# Fitting a nanobody to a DUF2093 protein

How do you grip a surface that is oily in some places and charged in others? This site on a DUF2093 domain-containing protein mixes hydrophobic strand residues with loops rich in glycine and acidic side chains. A binder has to cover the greasy parts without burying polar groups that then lack a partner.

The target sequence: MNRFEGSGNREAKIRYLDGDFQIVLPGSHVTCATSGKLIPLDELRYWSVARQEPYADAEASFEGDKRAGILPNQRR

The starting nanobody: QVQLQESGGGLVQAGGSLRLSCAVSGSTSNILYLDWYRQAPGKQRELVASLFGYRQTYYADSVKGRFTITRDNAKNTVYLQMNSLKPEDTAVYYCHALTYVSAGSPDTDDYWGQGTQVTVSS

Co-folded model of the target and the binder:
């Protein structure tokens, strides 16, 4: 099987937008910026537009905000 | 578990148009992309167009503005409308499906049709 002929087993290039994402280059997954977990595109629901980072779940997204100094009870 | 069958290939003069069809059957619920690839003699198979969902599409730079991928869900059929054809579009065109192996897994399977020949004469 040629793993590089199609979009399978290849990380997608995604442009993250407010409320949506756009596929720039087809792929099967993205990598959570805080946990390193591979996220199937049909399960991708959390991301930062400002940081252009995807997250596996709400906890990972919160960790992303924490690392950037952006939390609900913090200045920003 | 996905079967793909292409049709609509043939001989056409440069500047002409052709519409390819791909009938999709089997277990279709896990399909992430429906795509068209092509392979010219002596060249590697290349992605031509890709459909993610109903509205997100990707096109190779060499075909942007000339080719359109669409899907008719009622007929489980994917189309490639090819306009302004050039001799360099001559190739075997393959329908392709990328599926997830299972829910929650990033692992994928590839399914290919047998291909349909498109020949564009100058």
């Amino acid at each position: 099987m040629n793993r590089f002929e199609g979009s399978g087993n290849r990380e997608a290039k995604i442009r993250y937008l407010d409320g949506d994402f756009q596929i720039v280059l087809p792929g099967s997954h993205v990598t959570c910026a805080t946990s390193g977990k591979l996220i199937p595109l049909d399960e991708l629901r959390y991301w930062s537009v400002a940081r252009q980072e995807p997250y596996a779940d709400a906890e990972a997204s919160f960790e992303g905000d924490k690392r950037a100094g952006i939390l609900p009870n913090q200045r920003r | 578990q996905v079967q793909l069958q292409e049709s609509g290939g043939g001989l056409v003069q440069a500047g002409g148009s052709l519409r390819l069809s791909c009938a999709v059957s089997g277990s279709t619920s896990n399909i992430l992309y429906l795509d068209w690839y092509r392979q010219a003699p002596g060249k590697q198979r290349e992605l031509v167009a890709s459909l993610f969902g109903y509205r997100q599409t990707y096109y190779a730079d060499s075909v942007k503005g000339r080719f359109t991928i669409t899907r008719d869900n009622a007929k489980n059929t994917v189309y490639l409308q090819m306009n302004s054809l050039k001799p360099e579009d001559t190739a075997v065109y393959y329908c392709h499906a990328l599926t997830y192996v299972s829910a929650g897994s990033p692992d994928t399977d590839d399914y290919w049709g047998q291909g349909t020949q498109v020949t564009v004469s100058s």

Every structure and binding effect here is predicted, and none is measured. Numbering runs sequentially along each chain, with no antibody scheme. Each candidate mutates the best binder so far, the incumbent, and is compared with it.

1. In the binder's CDR3, Tyr100 hydrogen-bonds to the target's Ser28 and Leu41 backbones and rests on Pro40 and Asp42, while Asp107 has no steady partner. Does Tyr100Met/Asp107Glu loosen the hold? Yes, the predicted hold is greatly reduced, and no reliable pose emerges. Methionine has neither ring nor hydroxyl, a likely cause, though Glu107 may contribute.

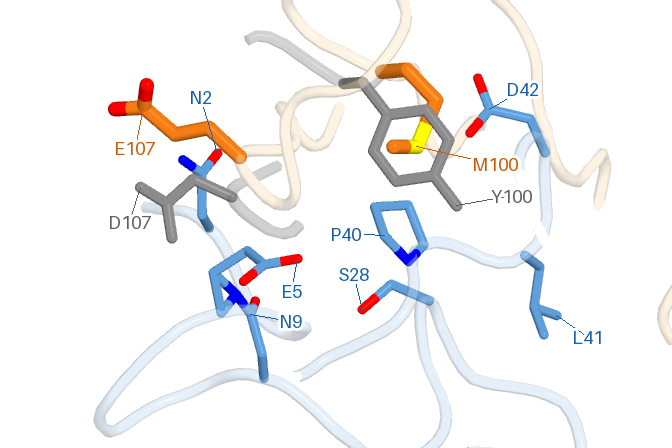
Tyr100Met/Asp107Glu near target Ser28, Pro40, Leu41 and Asp42, with old side chains gray, new ones orange and target residues blue. These views use one predicted model apiece and draw its polar contacts as dashes; the text goes by what most predictions agree on, which may be fewer bonds.

2. Binder Tyr33, in CDR1, lies against the target's Ser7, Ile23, Pro26 and Gly27, hydrogen-bonding to the Gly27 backbone; binder Ala103 grazes target Glu43. How does Tyr33Ile/Ala103Pro rate? Very harmful, by prediction, with no convincing pose. Isoleucine cannot supply tyrosine's side-chain hydrogen bond, and proline may distort CDR3.

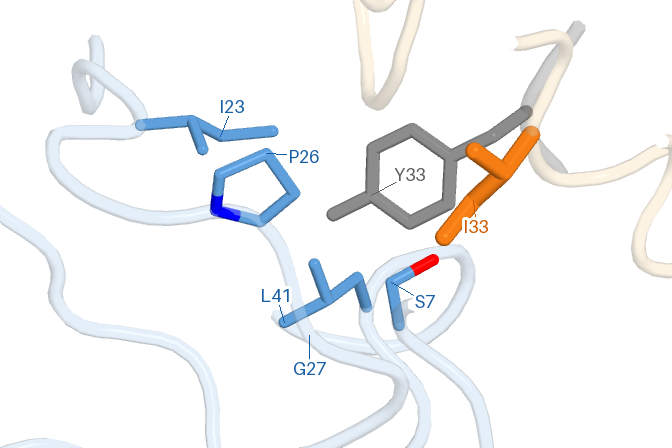
Tyr33Ile, laid onto the incumbent's pose, near target Ile23, Pro26 and Gly27.

3. Binder Tyr58, in CDR2, touches the target's Leu25 and Pro26, and Pro106, in CDR3, touches target Leu38. Does Tyr58Ile/Pro106Val outperform the incumbent? Yes, it is predicted to, and both mutations carry forward. Ile58 meets target Ile23, Val106 spans target His29, Leu38 and Pro40, and binder Thr108 gains a hydrogen bond to target Asn9. Branched hydrocarbons plausibly fit these patches better, though either mutation could be responsible.

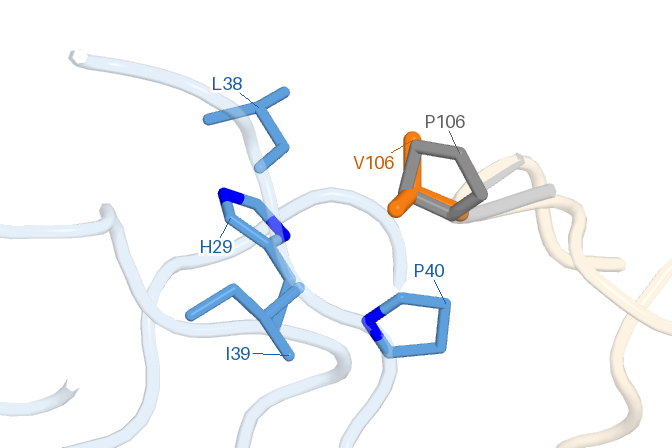
Pro106Val beside target His29, Leu38 and Pro40.

4. Binder Phe52, in CDR2, nestles against the target's Phe21, Ile23 and Leu41; His96 skims target Gly6 and Ser7, and Ser105 skims target Pro40. Is binding up, down or flat after Phe52Tyr/His96Asp/Ser105Gly? Far down, in the prediction, with no dependable pose. A hydroxyl may be unwelcome in that oily patch, but the added charge and looser loop are also suspects.

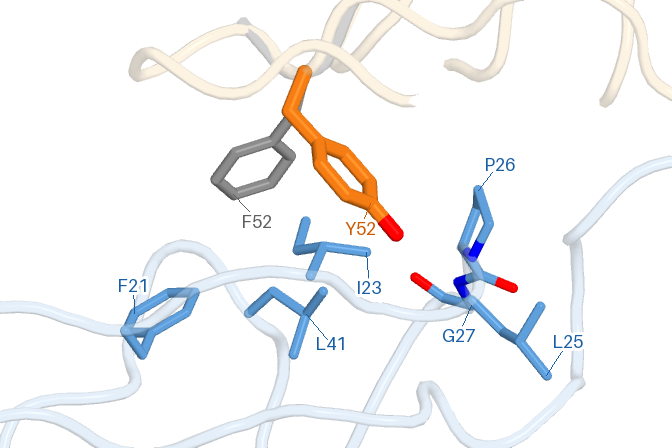
Phe52Tyr, laid onto the incumbent's pose, near target Phe21, Ile23 and Leu41.

5. Binder Ile58 and Val106 hold their newly found patches, and the backbone of Gly104, in CDR3, hydrogen-bonds to target Glu43. Would Ile58Phe/Gly104Ser/Val106Arg help or hurt? It is expected to hurt badly, and no placement is trustworthy. All three side chains grow, so crowding is plausible, and arginine brings charge to a largely nonpolar spot.

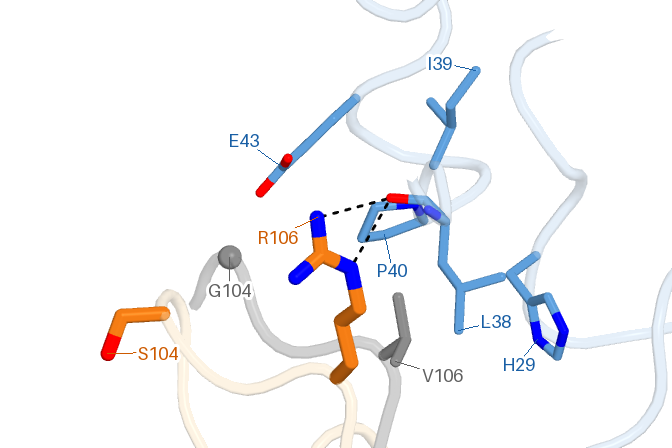
Val106Arg and Gly104Ser near target His29, Leu38, Pro40 and Glu43.

6. In CDR3, Leu98 rests on the target's Ser7 and Gly8, and Asp110 brushes the same loop. Does Leu98Arg/Asp110Trp weaken the hold? Yes, the modelled hold is reduced. The nanobody docks differently, with Arg98 forming a salt bridge to target Asp65 and Trp110 lying on target Ile70, Leu71 and Pro72. These attractive contacts apparently do not repay the loss of the original arrangement.

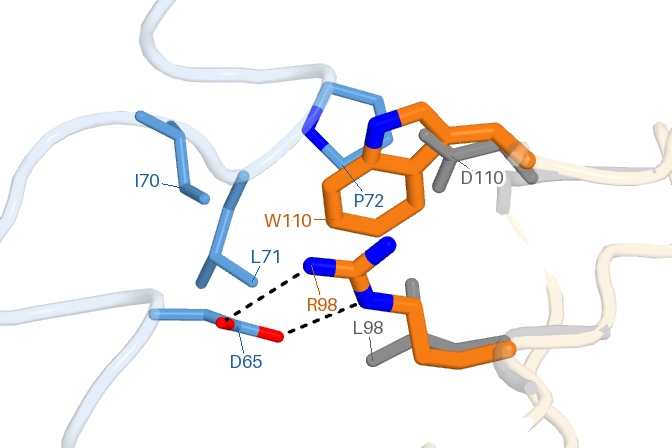
Asp110Trp and Leu98Arg near target Asp65, Ile70, Leu71 and Pro72, with the old binder laid onto the candidate's pose.

7. In CDR2, Arg55 forms a salt bridge with target Asp20, and Ile58 leans on target Ile23. How does Arg55Tyr/Ile58Gln rate? Most likely very harmful, since the prediction finds no credible pose. The pair removes a charge partner and makes a hydrophobic contact polar, and either could be costly.

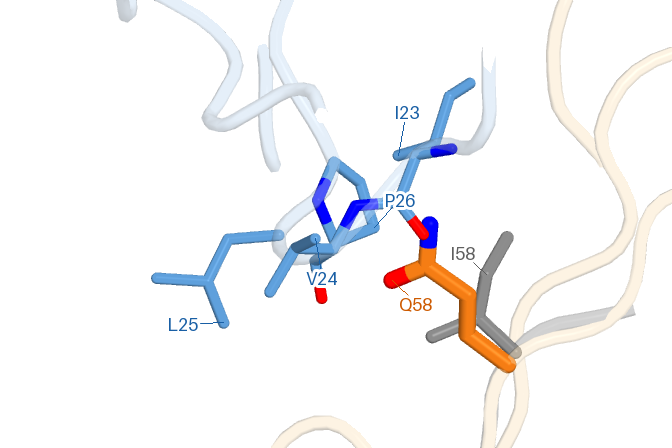
Ile58Gln, laid onto the incumbent's pose, near target Ile23, Leu25 and Pro26.

8. Binder Ser50, in CDR2, just reaches target Pro26; Gly104 bonds to target Glu43, and Val106 covers the target's Leu38 patch. Does Ser50Ala/Gly104Gln/Val106Ser beat the incumbent? No, it is predicted to underperform badly, without a settled pose. Serine offers less nonpolar surface than valine, and glutamine may resist a backbone shape that glycine allows.

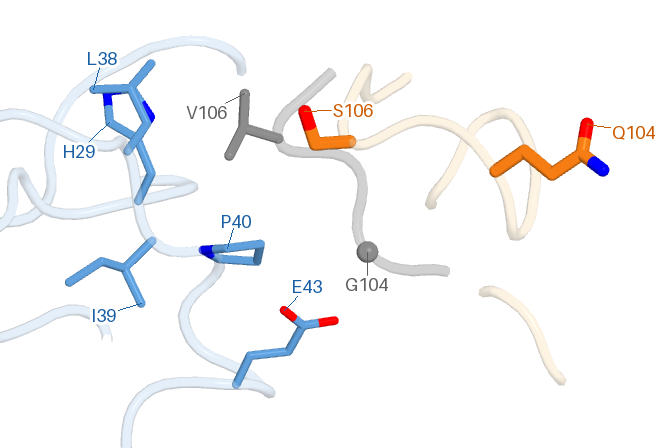
Val106Ser and Gly104Gln, laid onto the incumbent's pose, near target Leu38, Pro40 and Glu43.

9. Neither Thr28 in the binder's CDR1 nor Gly53 in its CDR2 touches the target consistently. Up, down or flat after Thr28Ile/Gly53Lys? Predicted binding is up, and this becomes the incumbent. Ile28 still has no steady partner, but Lys53 reaches target Asp42. A positive charge beside an acidic loop is a reasonable explanation, though untested alone. The gain comes despite binder Tyr33 losing target Ile23 and Thr108 losing a bond to target Asn9.

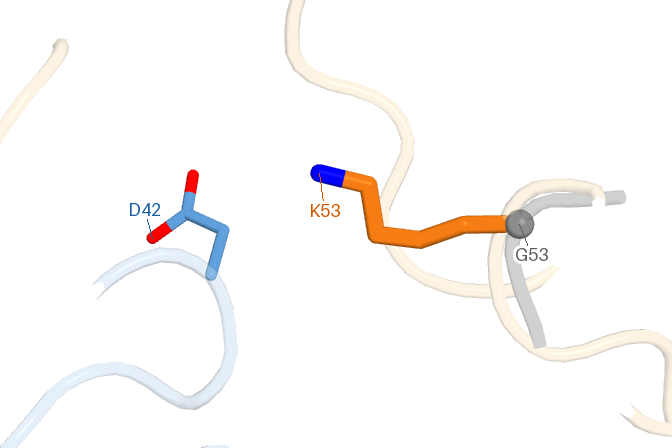
Gly53Lys beside target Asp42.

10. Binder Lys53 touches target Asp42, Ile58 touches target Ile23, and Val106 covers the target's Leu38 patch. Would Lys53Gly/Ile58Tyr/Val106Pro, restoring three starting residues, help or hurt? Hurt, the prediction says. The Asp42 contact vanishes, Tyr58 returns to target Leu25 and Pro26, and Pro106 reaches only target Leu38. Ile28 alone evidently cannot sustain the gains.

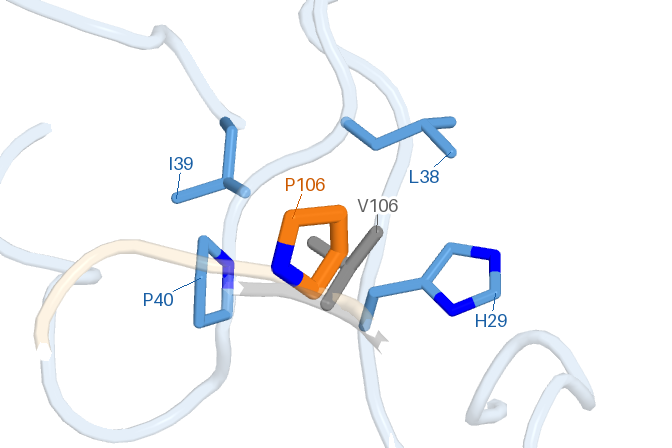
Val106Pro beside target His29, Leu38 and Pro40.

11. Binder Gly104 bonds to target Glu43, while Ser105 and Tyr111, also in CDR3, graze target Pro40 and Asn2 respectively. Does Gly104Arg/Ser105Tyr/Tyr111Asn reduce the hold? Yes, the predicted hold falls sharply. Arg104 and Asn111 find no steady partner, and Tyr105 still only grazes Pro40. Losing the backbone bond probably matters, and a nearby acid does not guarantee arginine a salt bridge.

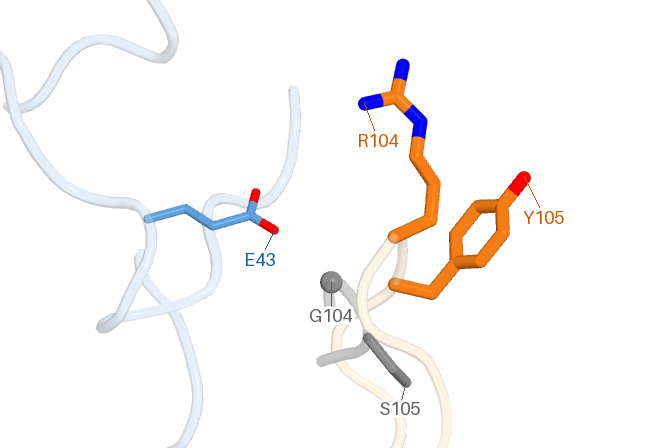
Gly104Arg and Ser105Tyr near target Glu43.

12. Binder Ser50 skims target Pro26, and Asp110 now touches target Asn2, with a backbone hydrogen bond. How does Ser50Asp/Asp110Ser rate? Harmful, most likely, going by the prediction. Asp50 presses on Pro26, while Ser110 loses steady contact. Both the missing bond and the cost of putting a carboxylate against a nonpolar ring could explain it.

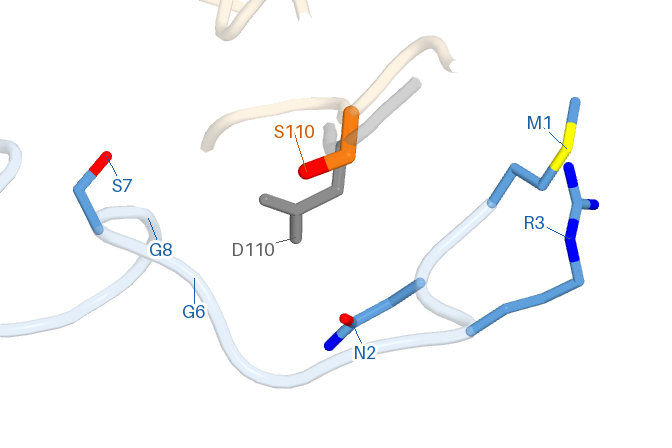
Asp110Ser near target Met1, Asn2 and Arg3.

13. Binder Leu34 in CDR1 and Asp109 in CDR3 have no steady target contact, and Ser50 still skims target Pro26. Does Leu34Met/Ser50Trp/Asp109Ala outperform the incumbent? Yes, in the model it does, and all three are kept. Trp50 spans the target's Phe4, Ile23 and Pro26, while Met34 and Ala109 remain out of contact. The pose shifts: binder Tyr33 regains target Ile23, and Phe52 loses target Leu41. The broad indole probably fills underused hydrophobic space, though its effect is not isolated.

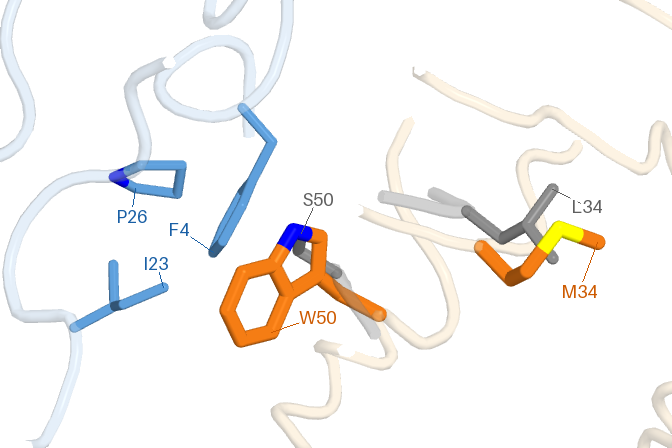
Ser50Trp and Leu34Met, with target Phe4, Ile23 and Pro26.

14. Binder Tyr33 lies on target Ile23 and Pro26 and bonds to the Gly27 backbone; Tyr100 bonds to the target's Ser28 and Leu41 backbones. Up, down or flat after Tyr33Leu/Tyr100Phe? Steeply down, as computed, with no reliable pose. Both hydroxyls go, along with one ring, and hydrophobic bulk seems a poor substitute.

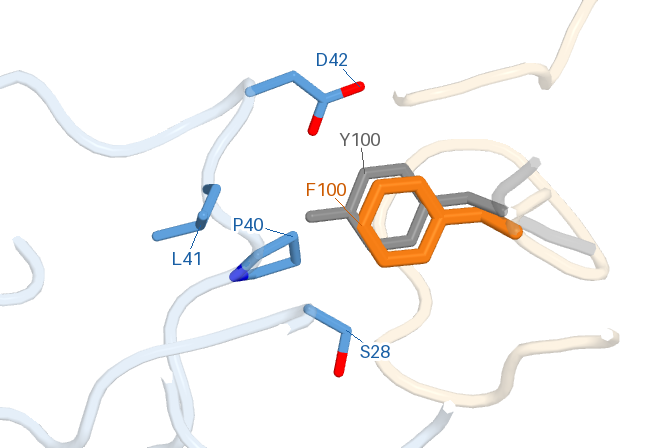
Tyr100Phe near target Ser28, Pro40, Leu41 and Asp42.

15. Binder Tyr33 keeps those same contacts, and Phe52 sits on the target's Phe21 and Ile23. Would Tyr33Thr/Phe52Arg help or hurt? It is predicted to hurt greatly, leaving no convincing pose. Threonine's hydroxyl probably cannot reach as far as tyrosine's, and arginine puts charge against oily side chains.

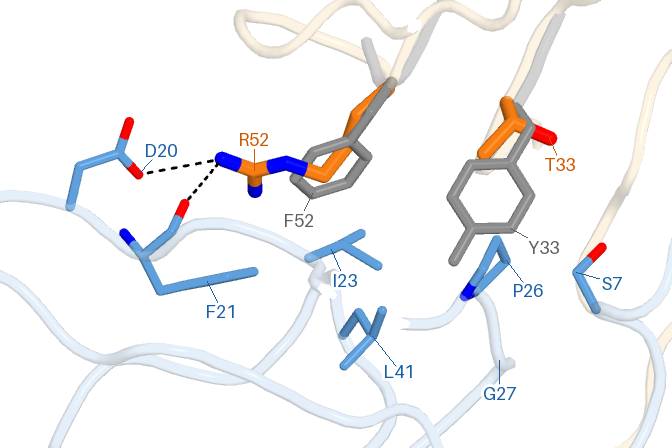
Phe52Arg and Tyr33Thr near target Phe21, Ile23, Pro26 and Gly27.

16. Binder Ile58 now touches target Phe4, and Ser105 brushes target Pro40. Does Ile58Leu/Ser105Ile loosen the hold? Yes, the expected hold is weaker. Leu58 loses Phe4, Ile105 gains nothing, and the salt bridge from framework Arg45 to target Glu5 disappears. Leucine and isoleucine are the same size, so where the chain branches may matter.

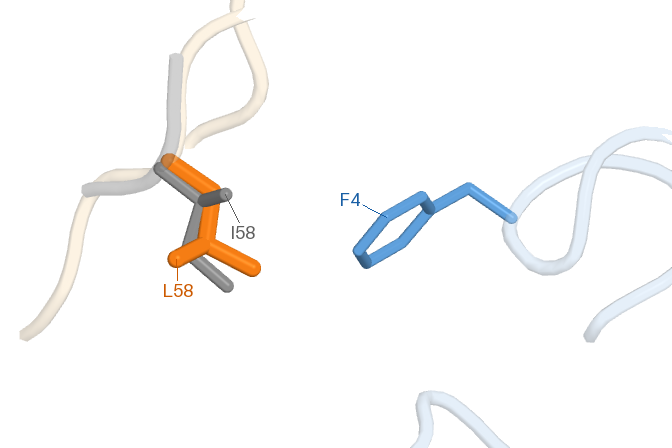
Ile58Leu near target Phe4.

17. Binder Leu32, in CDR1, touches target Leu41; Gln56, in CDR2, lies along target Gln22 and bonds to the Ile23 backbone; Tyr100 bonds to target Ser28 and Leu41. How does Leu32Ile/Gln56Leu/Tyr100Asn rate? Severely harmful, the prediction suggests, with no credible pose. Leucine cannot hydrogen-bond through its side chain, and asparagine is probably too short to replace tyrosine.

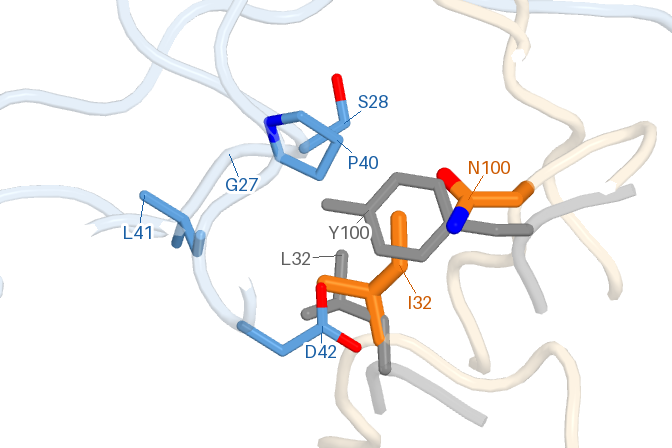
Tyr100Asn and Leu32Ile near target Ser28, Pro40, Leu41 and Asp42.

18. Binder Ile58 touches target Phe4, and Val106 covers target His29, Leu38 and Pro40. Does Ile58Val/Val106Phe beat the incumbent? No, its predicted binding is far poorer. Val58 keeps Phe4, while Phe106 trades His29 for target Ile39. The pose shifts, and framework Tyr37 and Arg45 both lose target Glu5. The larger ring may lever the binder out of position.

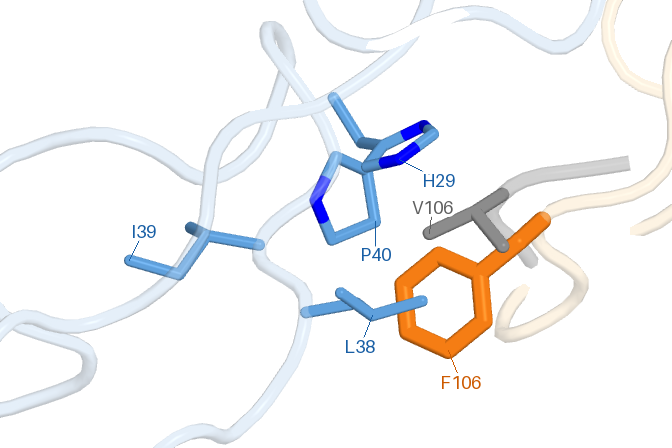
Val106Phe beside target His29, Leu38, Ile39 and Pro40.

19. Binder Trp50 spans target Phe4, Ile23 and Pro26, and Tyr100 bonds to target Ser28 and Leu41. Up, down or flat after Trp50Ser/Tyr100Phe? Down, in the prediction. Ser50 merely grazes Pro26, Phe100 keeps its packing without the hydrogen bonds, and Lys53 loses its salt bridge to target Asp42. Any of these losses could matter. A pose survives with Phe100, which suggests that Tyr33Leu contributed to the collapse in candidate 14.

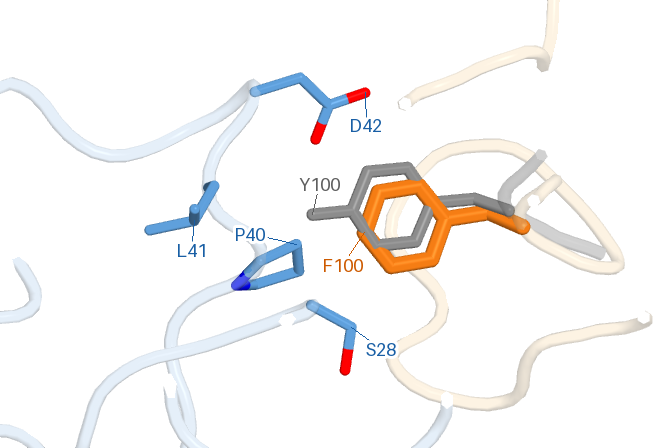
Tyr100Phe beside target Ser28, Pro40, Leu41 and Asp42.

The best design is candidate 13, carrying Thr28Ile/Leu34Met/Ser50Trp/Gly53Lys/Tyr58Ile/Pro106Val/Asp109Ala. It is predicted to bind far better than the start, with moderate confidence in its interface.

Its sequence: QVQLQESGGGLVQAGGSLRLSCAVSGSISNILYMDWYRQAPGKQRELVAWLFKYRQTIYADSVKGRFTITRDNAKNTVYLQMNSLKPEDTAVYYCHALTYVSAGSVDTADYWGQGTQVTVSS

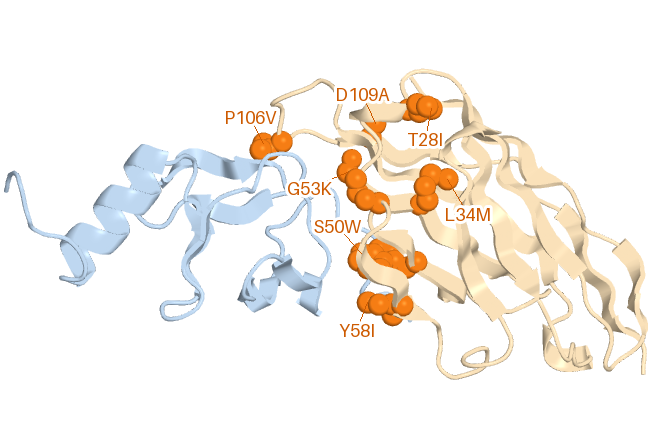
The final complex, with the target pale blue, the binder pale orange and side chains that differ from the start as orange spheres.

So what does this target want? Mutations always came in groups, so each preference is an inference. The predictions favor aromatic cover, from binder Trp50 and Phe52, over the target's Phe4, Phe21, Ile23 and Pro26, with compact branched side chains at Ile58 and Val106. They favor Tyr33, Tyr100 and Gln56, which combine packing with hydrogen bonds to the target's backbone, and glycine at 104, whose backbone meets target Glu43. Positive charges at binder Arg45, Lys53 and Arg55 pair with target Glu5, Asp42 and Asp20.

The predictions argue against replacing either tyrosine, putting charge on the hydrophobic patches, adding a side chain at binder position 104, or placing anything bulky or polar at 106.